# Substitutions in an antibody Fv against an Ig-like domain-containing protein

The target, an Ig-like domain-containing protein: MVWVEEHTGDGGVASGGAWDKLPTILTVACEGGGDVQVTMQSQGTEVAAFSVGCPAGTAGTGSVAMEAGIVRPGSFTITVDASSQNVRWSLTVTQPE

The starting Fv: VH: QVQLVQSGAEVKKPGASVKVSCKASGYTYRYYFMNWMRQAPGQGLEWMGWILSIDDLTTYADKFQGRVTFTLDTSISTAYMELSRLRSDDTAVYYCARQPNGPLNGPLAYWGQGTLVTVSS VL: DVVMTQSPLSLPVTLGQPASISCRSSQSVSGHKGNASLHWYLQKPGQSPQLLIYLASNRFSGVPDRFSGSGSGTDFTLKISRVEAEDVGVYYCMQNFFNPATFGQGTKLEIK

The site is mostly β-strand, including target residues Phe50 to Gly53, Ser63 to Ala65, and the acidic Asp35 and Asp81, with loop residues such as Pro23, Glu67 and Pro96. Binder residues carry H: (heavy chain) or L: (light chain), target residues have no prefix, and numbering is sequential along each chain. Every structure and binding outcome here comes from computation, not experiment.

## 1. H:Phe33Met

In CDR-H1, H:Phe33 rests against Ser63 and Ala65. Is the methionine variant predicted to bind more tightly than the start?

No; predicted binding is far weaker, and no reliable pose emerges. A flexible chain may be a poor replacement for the flat ring.

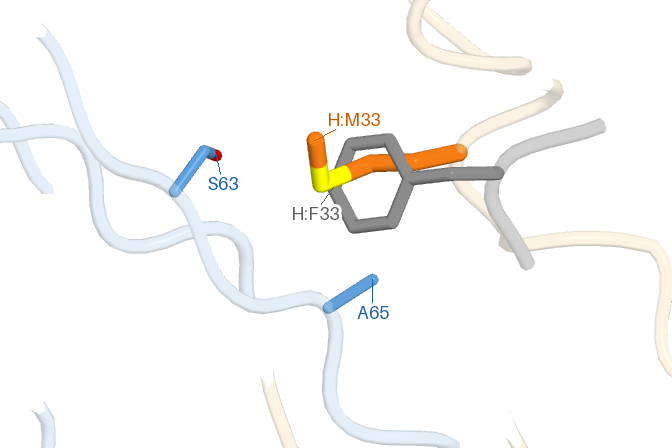
H:Phe33Met beside Ser63 and Ala65, with the old side chain gray, the new one orange and target residues blue. The close-ups each come from a single predicted structure, whose polar contacts are dashed; the discussion ignores those that don't recur across predictions.

## 2. H:Ile54Thr and L:Phe97Thr

H:Ile54 in CDR-H2 touches Pro96, while L:Phe97 in CDR-L3 covers Asp35, Ser51, Val52 and Gly53. True or false: threonine at both positions weakens predicted binding.

True, and greatly. The variant cannot be placed confidently. Lost hydrophobic surface is a plausible cause, at either position or both.

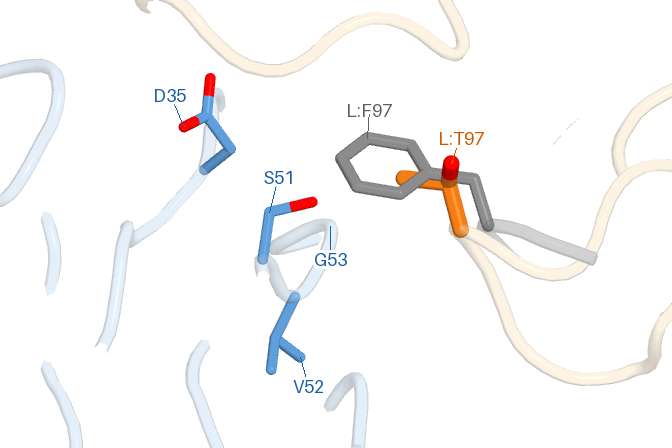
L:Phe97Thr with Asp35, Ser51, Val52 and Gly53.

## 3. L:His32Ser

L:His32 in CDR-L1 hydrogen-bonds to Asp35 and Asp81 and nestles against them, Ala82 and Ser83. Is serine a neutral change in the model?

No, it is highly detrimental, leaving the pose uncertain. Serine is probably too short to bridge both carboxylates as the imidazole does.

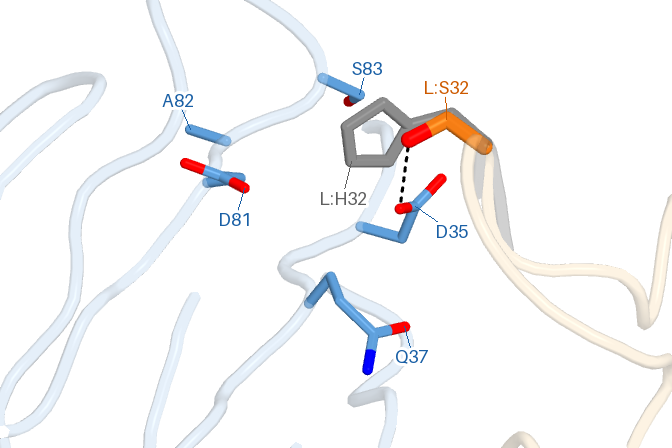
L:His32Ser among Asp35, Asp81, Ala82 and Ser83.

## 4. L:His32Thr and L:Phe97Trp

Both original residues meet Asp35, L:His32 by hydrogen bonding and L:Phe97 by packing. Should this variant be expected to keep, gain or lose binding?

It is expected to lose a great deal, and has no dependable pose. Removing the histidine may suffice, as variant 3 suggests, so tryptophan cannot be judged separately.

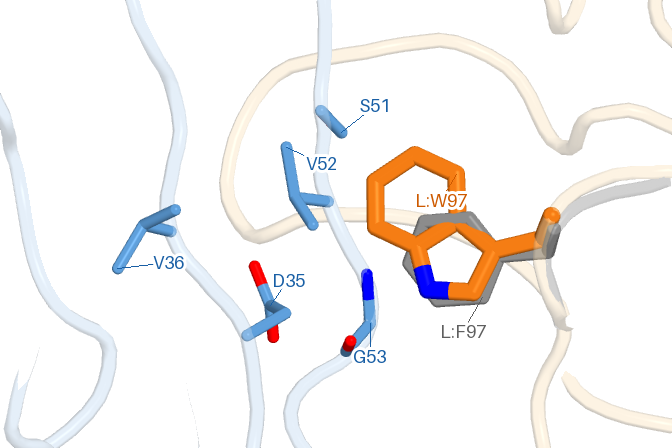
L:Phe97Trp, laid onto the earlier design's pose, near Asp35 and Ser51 to Gly53.

## 5. L:Gly31Lys and L:Phe98Trp

L:Gly31 in CDR-L1 grazes Asp35 and Ser51; L:Phe98 in CDR-L3 lies against Gly53 and Pro55. Do these substitutions raise predicted affinity?

No, they reduce it sharply, and the complex is not modelled with confidence. Either larger side chain might crowd the strands.

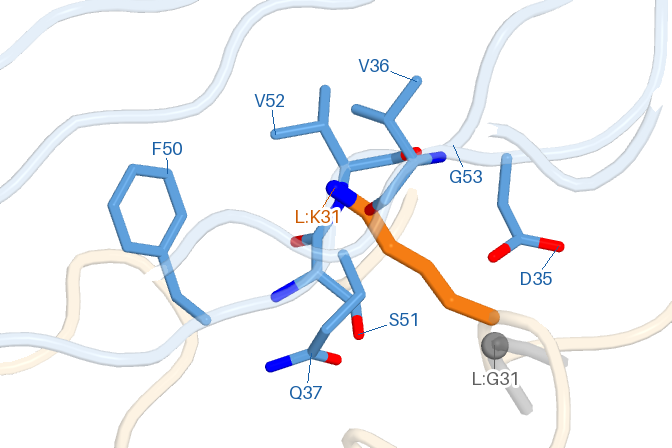
L:Gly31Lys, laid onto the earlier design's pose, near Asp35, Gln37 and Ser51.

## 6. H:Arg30Pro

The backbone of H:Arg30 in CDR-H1 hydrogen-bonds to Glu67. Would proline leave computed binding unaffected?

Yes, essentially, and the start remains the best design so far. Proline lacks a backbone NH and makes no lasting target contact, so that bond seems dispensable.

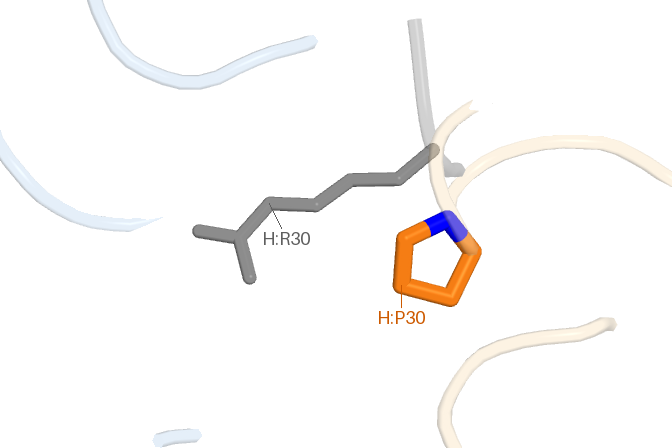
H:Arg30Pro, with the old binder laid onto the new pose and no target residue close enough to draw.

## 7. H:Tyr31Ala and L:Asn99Gln

H:Tyr31 in CDR-H1 contacts Pro23 and Glu67, bonding to the latter through its backbone; L:Asn99 in CDR-L3 has no consistent target partner. Is this variant predicted to bind more tightly?

Yes, and both substitutions are carried forward. H:Ala31 brushes Pro23, Ala65 and Glu67, and L:Gln99 just reaches Thr61. H:Gly102 gains a backbone-to-backbone hydrogen bond with Ala65, while H:Arg30 now meets Pro23 and bonds to the Glu97 backbone. Removing the bulky ring may let the heavy-chain loops settle closer, though neither substitution is tested alone.

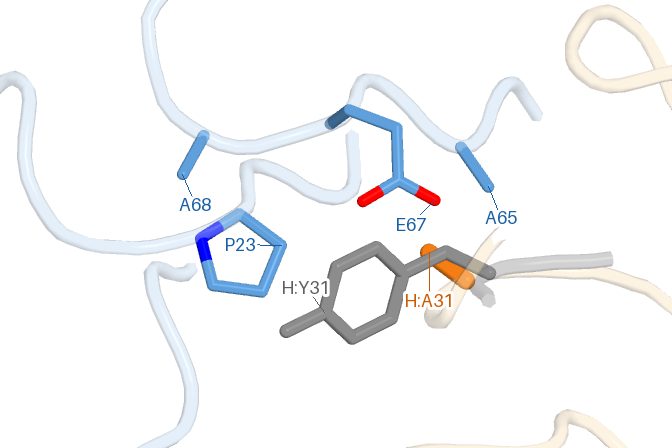
H:Tyr31Ala beside Pro23, Ala65 and Glu67.

## 8. H:Arg30Lys and H:Gly102Leu

H:Arg30 engages Pro23 and Glu97, and H:Gly102 in CDR-H3 pairs with Ala65. True or false: this variant is predicted to bind less tightly than the best design so far.

True, by a wide margin, with no trustworthy pose. Since H:Arg30 tolerates proline in variant 6, suspicion falls on leucine obstructing the backbone pairing, but the effects are not separated.

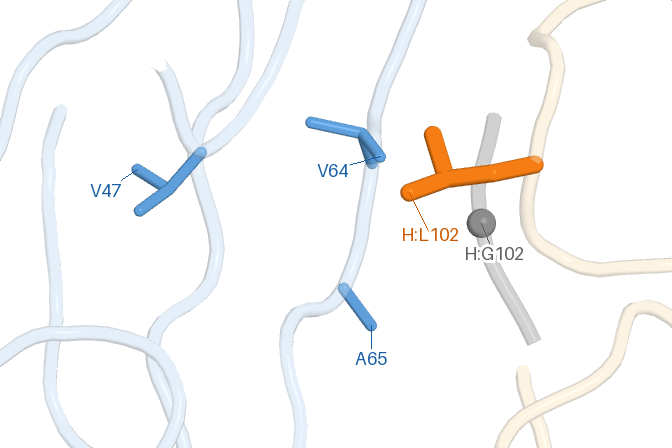
H:Gly102Leu near Val47, Val64 and Ala65.

## 9. H:Phe33His and H:Pro103Thr

H:Phe33 sits on Ser63 and Ala65, and H:Pro103 in CDR-H3 on Phe50 and Val64. Is this pair neutral for predicted binding?

No, it is detrimental. H:His33 bonds to the Ser63 backbone, but H:Thr103 only skims Val64. H:Leu104 gains packing with Phe50 and Gly62 yet loses its backbone bond to Ser63, and H:Arg30 releases Pro23 and Glu97. The new contacts apparently fail to offset these losses.

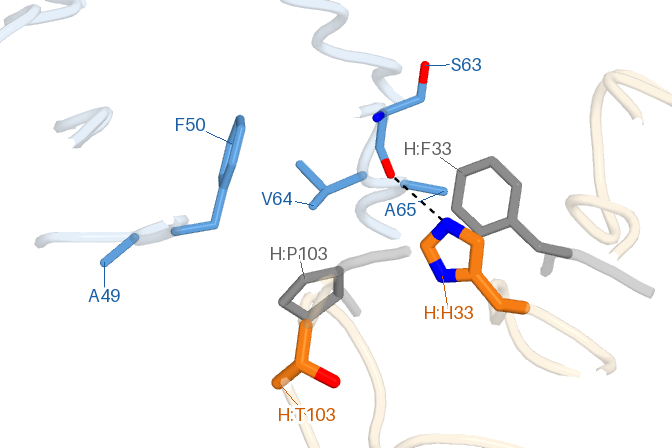
H:Phe33His and H:Pro103Thr with Phe50 and Ser63 to Ala65.

## 10. H:Tyr29Phe

H:Tyr29 in CDR-H1 leans on Glu67. Without its hydroxyl, is the binder expected to keep, gain or lose binding?

It is expected to keep it, and the substitution is not adopted. Phenylalanine makes the same contact, suggesting that the ring suffices here.

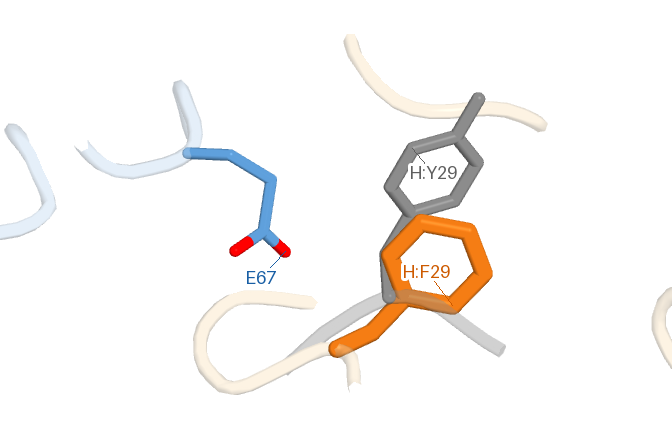
H:Tyr29Phe against Glu67.

## 11. H:Phe33Met

H:Phe33 still contacts Ser63 and Ala65. With the substitutions of variant 7 in place, does methionine improve predicted affinity?

No, it again reduces it steeply and leaves no convincing pose. The apparent preference for a ring persists.

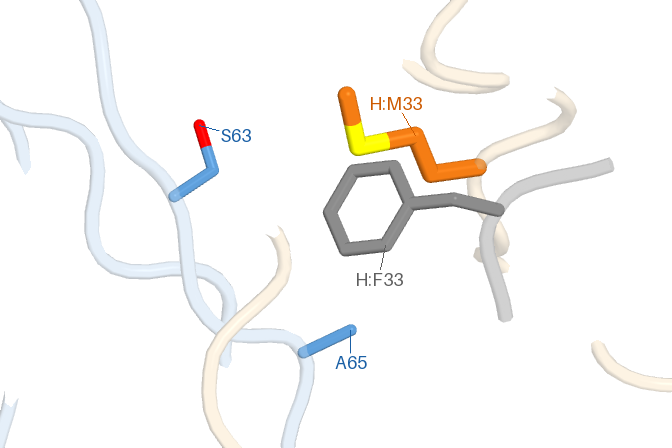
H:Phe33Met next to Ser63 and Ala65.

## 12. L:Gly31His

L:Gly31 makes only glancing contact with Asp35 and Ser51. Would histidine leave modelled binding unaffected?

No, it would drop severely. L:His31 packs against Ser51, but L:His32 loses its hydrogen bond to Asp81 and L:Lys33 leaves Gln37. The added bulk probably displaces these neighbours.

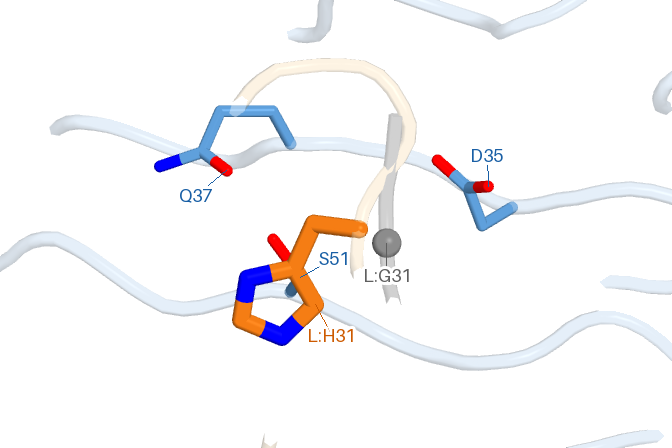
L:Gly31His with Asp35, Gln37 and Ser51.

## 13. H:Pro103Tyr and L:Lys33His

H:Pro103 contacts Phe50 and Val64; L:Lys33 in CDR-L1 lies against Gln37 and forms a salt bridge with Asp81. Is this variant predicted to bind more tightly?

Yes, and it becomes the best design so far. H:Tyr103 keeps both hydrophobic partners and adds a hydrogen bond to the Ala49 backbone. L:His33 retains Gln37 and hydrogen-bonds to Asp81.

In CDR-H1, H:Tyr29 gains Ile70 and H:Ala31 settles against Ala65 and Met66, while H:Arg30 loses Pro23 and Glu97 and H:Phe33 eases off Ser63. Tyrosine's combination of ring and hydroxyl could explain the gain, but either substitution may contribute.

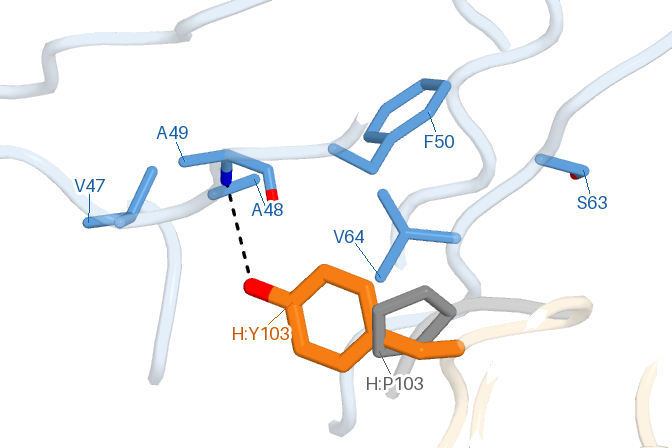
H:Pro103Tyr near Ala49, Phe50 and Val64.

## 14. H:Ile54Trp

H:Ile54 now sits against Pro23 and Ile25. True or false: tryptophan weakens predicted binding.

True. The indole touches Pro23 and Pro96, but both this position and neighbouring H:Asp55 lose Ile25. A compact side chain seems to fit this nonpolar patch better.

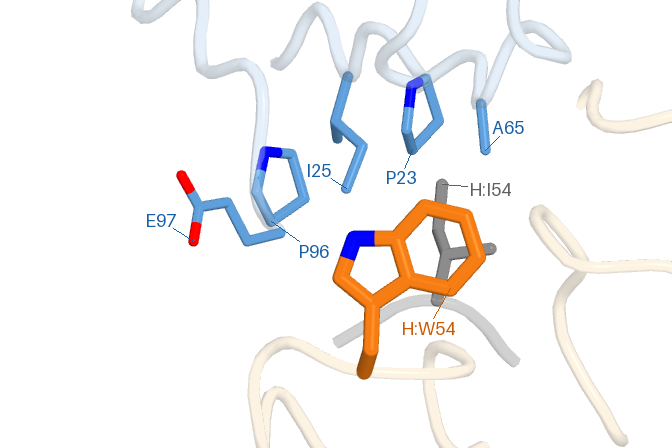
H:Ile54Trp among Pro23, Ile25 and Pro96.

## 15. L:Gly31Ser

L:Gly31 now only brushes Asp35. Is serine neutral for computed binding?

Yes, roughly, so glycine stays. L:Ser31 lightly touches Asp35, Gln37 and Ser51, and L:His32 gains packing against Ala82. There appears to be room for a small side chain, though not for histidine.

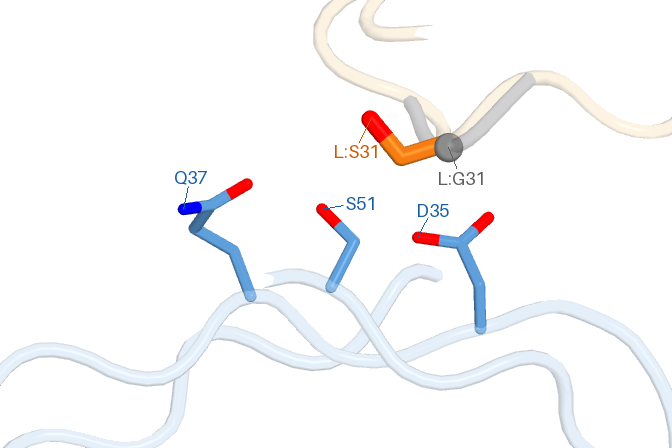
L:Gly31Ser beside Asp35, Gln37 and Ser51.

## 16. H:Phe33Thr

H:Phe33 now has only faint contact with Ser63 and Ala65. Is the threonine variant expected to keep, gain or lose binding?

It is expected to lose heavily, and its placement is uncertain. Such faint contacts do not explain this; the ring may also support the binder's own loops.

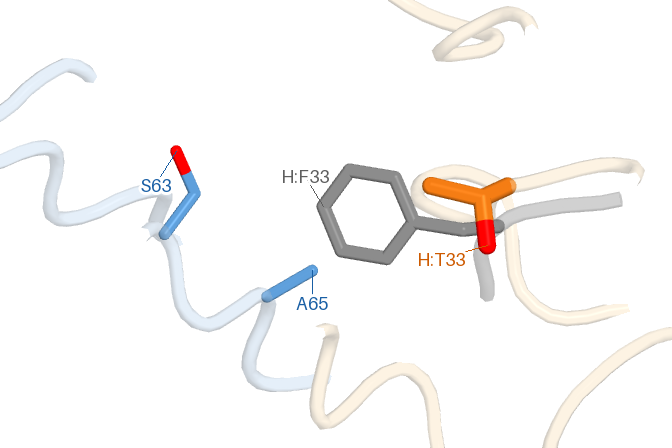
H:Phe33Thr near Ser63 and Ala65.

## 17. H:Phe33Asp and H:Asn105Leu

H:Phe33 skims Ser63 and Ala65, while H:Asn105 in CDR-H3 hydrogen-bonds to the Ser51 backbone. Does this pair increase predicted affinity?

No, it lowers it drastically, with no reliable pose. Leucine's side chain cannot make that bond, but losing the phenylalanine could alone account for the result.

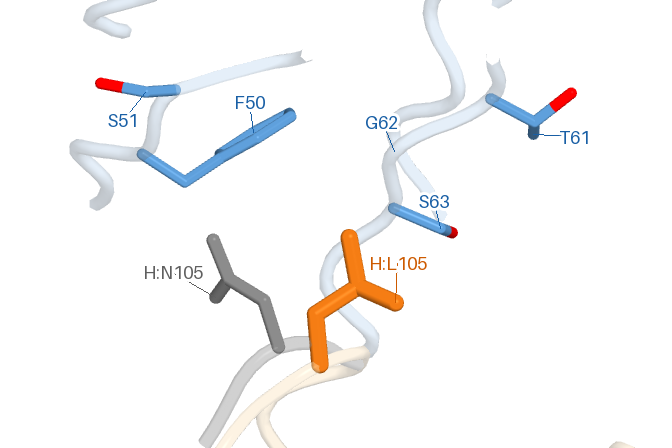
H:Asn105Leu, laid onto the earlier design's pose, near Phe50, Ser51 and Ser63.

## 18. H:Leu104Glu

H:Leu104 in CDR-H3 rests on Ser63 and pairs with it backbone to backbone. Would glutamate leave predicted binding unaffected?

No, it would rise, and the substitution is kept. H:Glu104 preserves the pairing and adds a side-chain hydrogen bond to the Ser63 backbone, which probably secures the loop. H:Phe33 regains packing with Ser63, and H:Asp55 reaches Pro96.

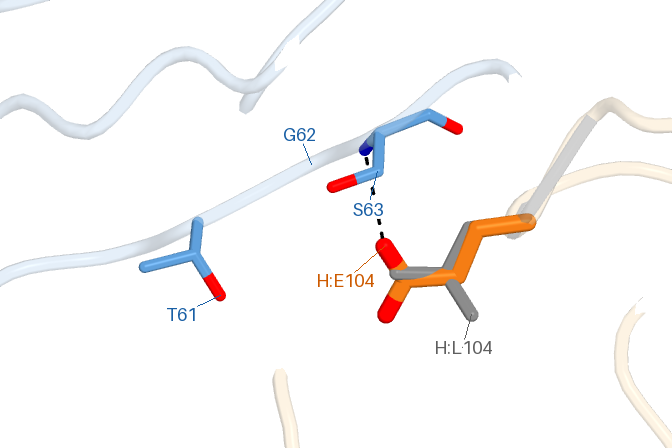
H:Leu104Glu with Thr61, Gly62 and Ser63.

## The final design

Variant 18 is the overall best: VH: QVQLVQSGAEVKKPGASVKVSCKASGYTYRAYFMNWMRQAPGQGLEWMGWILSIDDLTTYADKFQGRVTFTLDTSISTAYMELSRLRSDDTAVYYCARQPNGYENGPLAYWGQGTLVTVSS VL: DVVMTQSPLSLPVTLGQPASISCRSSQSVSGHHGNASLHWYLQKPGQSPQLLIYLASNRFSGVPDRFSGSGSGTDFTLKISRVEAEDVGVYYCMQNFFQPATFGQGTKLEIK

It carries H:Tyr31Ala, H:Pro103Tyr, H:Leu104Glu, L:Lys33His and L:Asn99Gln. Its interface is confidently modelled, and its predicted binding is far better than the start's.

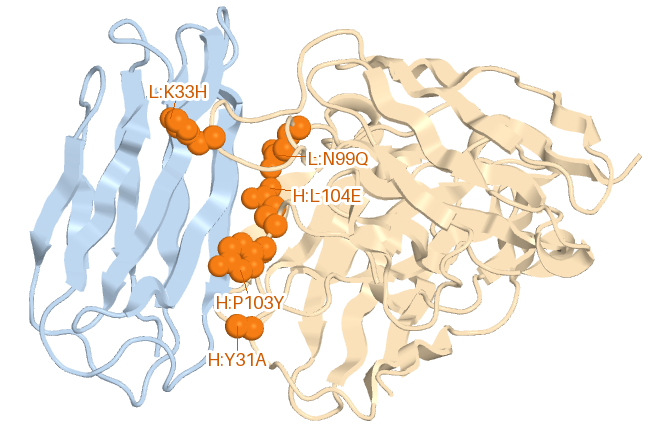
The whole final complex, with the target pale blue, the binder pale orange and side chains that differ from the start as orange spheres.

## What this target wants from a binder

The predictions favor a CDR-H3 that hydrogen-bonds to the target's strand backbones: H:Gly102 to Ala65, H:Tyr103 to Ala49, H:Glu104 to Ser63 and H:Asn105 to Ser51, with the tyrosine also covering Phe50 and Val64. Single substitutions support phenylalanine at H:33, histidine at L:32 between Asp35 and Asp81, and a compact hydrophobic residue at H:54. The case for H:Gly102, H:Tyr103, H:Asn105, a small H:Ala31, and the rings of L:Phe97 and L:Phe98 around Gly53 rests on contacts and paired substitutions.

H:29 tolerates phenylalanine, H:30 proline and L:31 serine, without predicted gain. The models disfavor bulk at L:31, H:54 and possibly H:102, a short polar residue at L:32, and loss of the phenyl ring at H:33, even when it scarcely touches the target.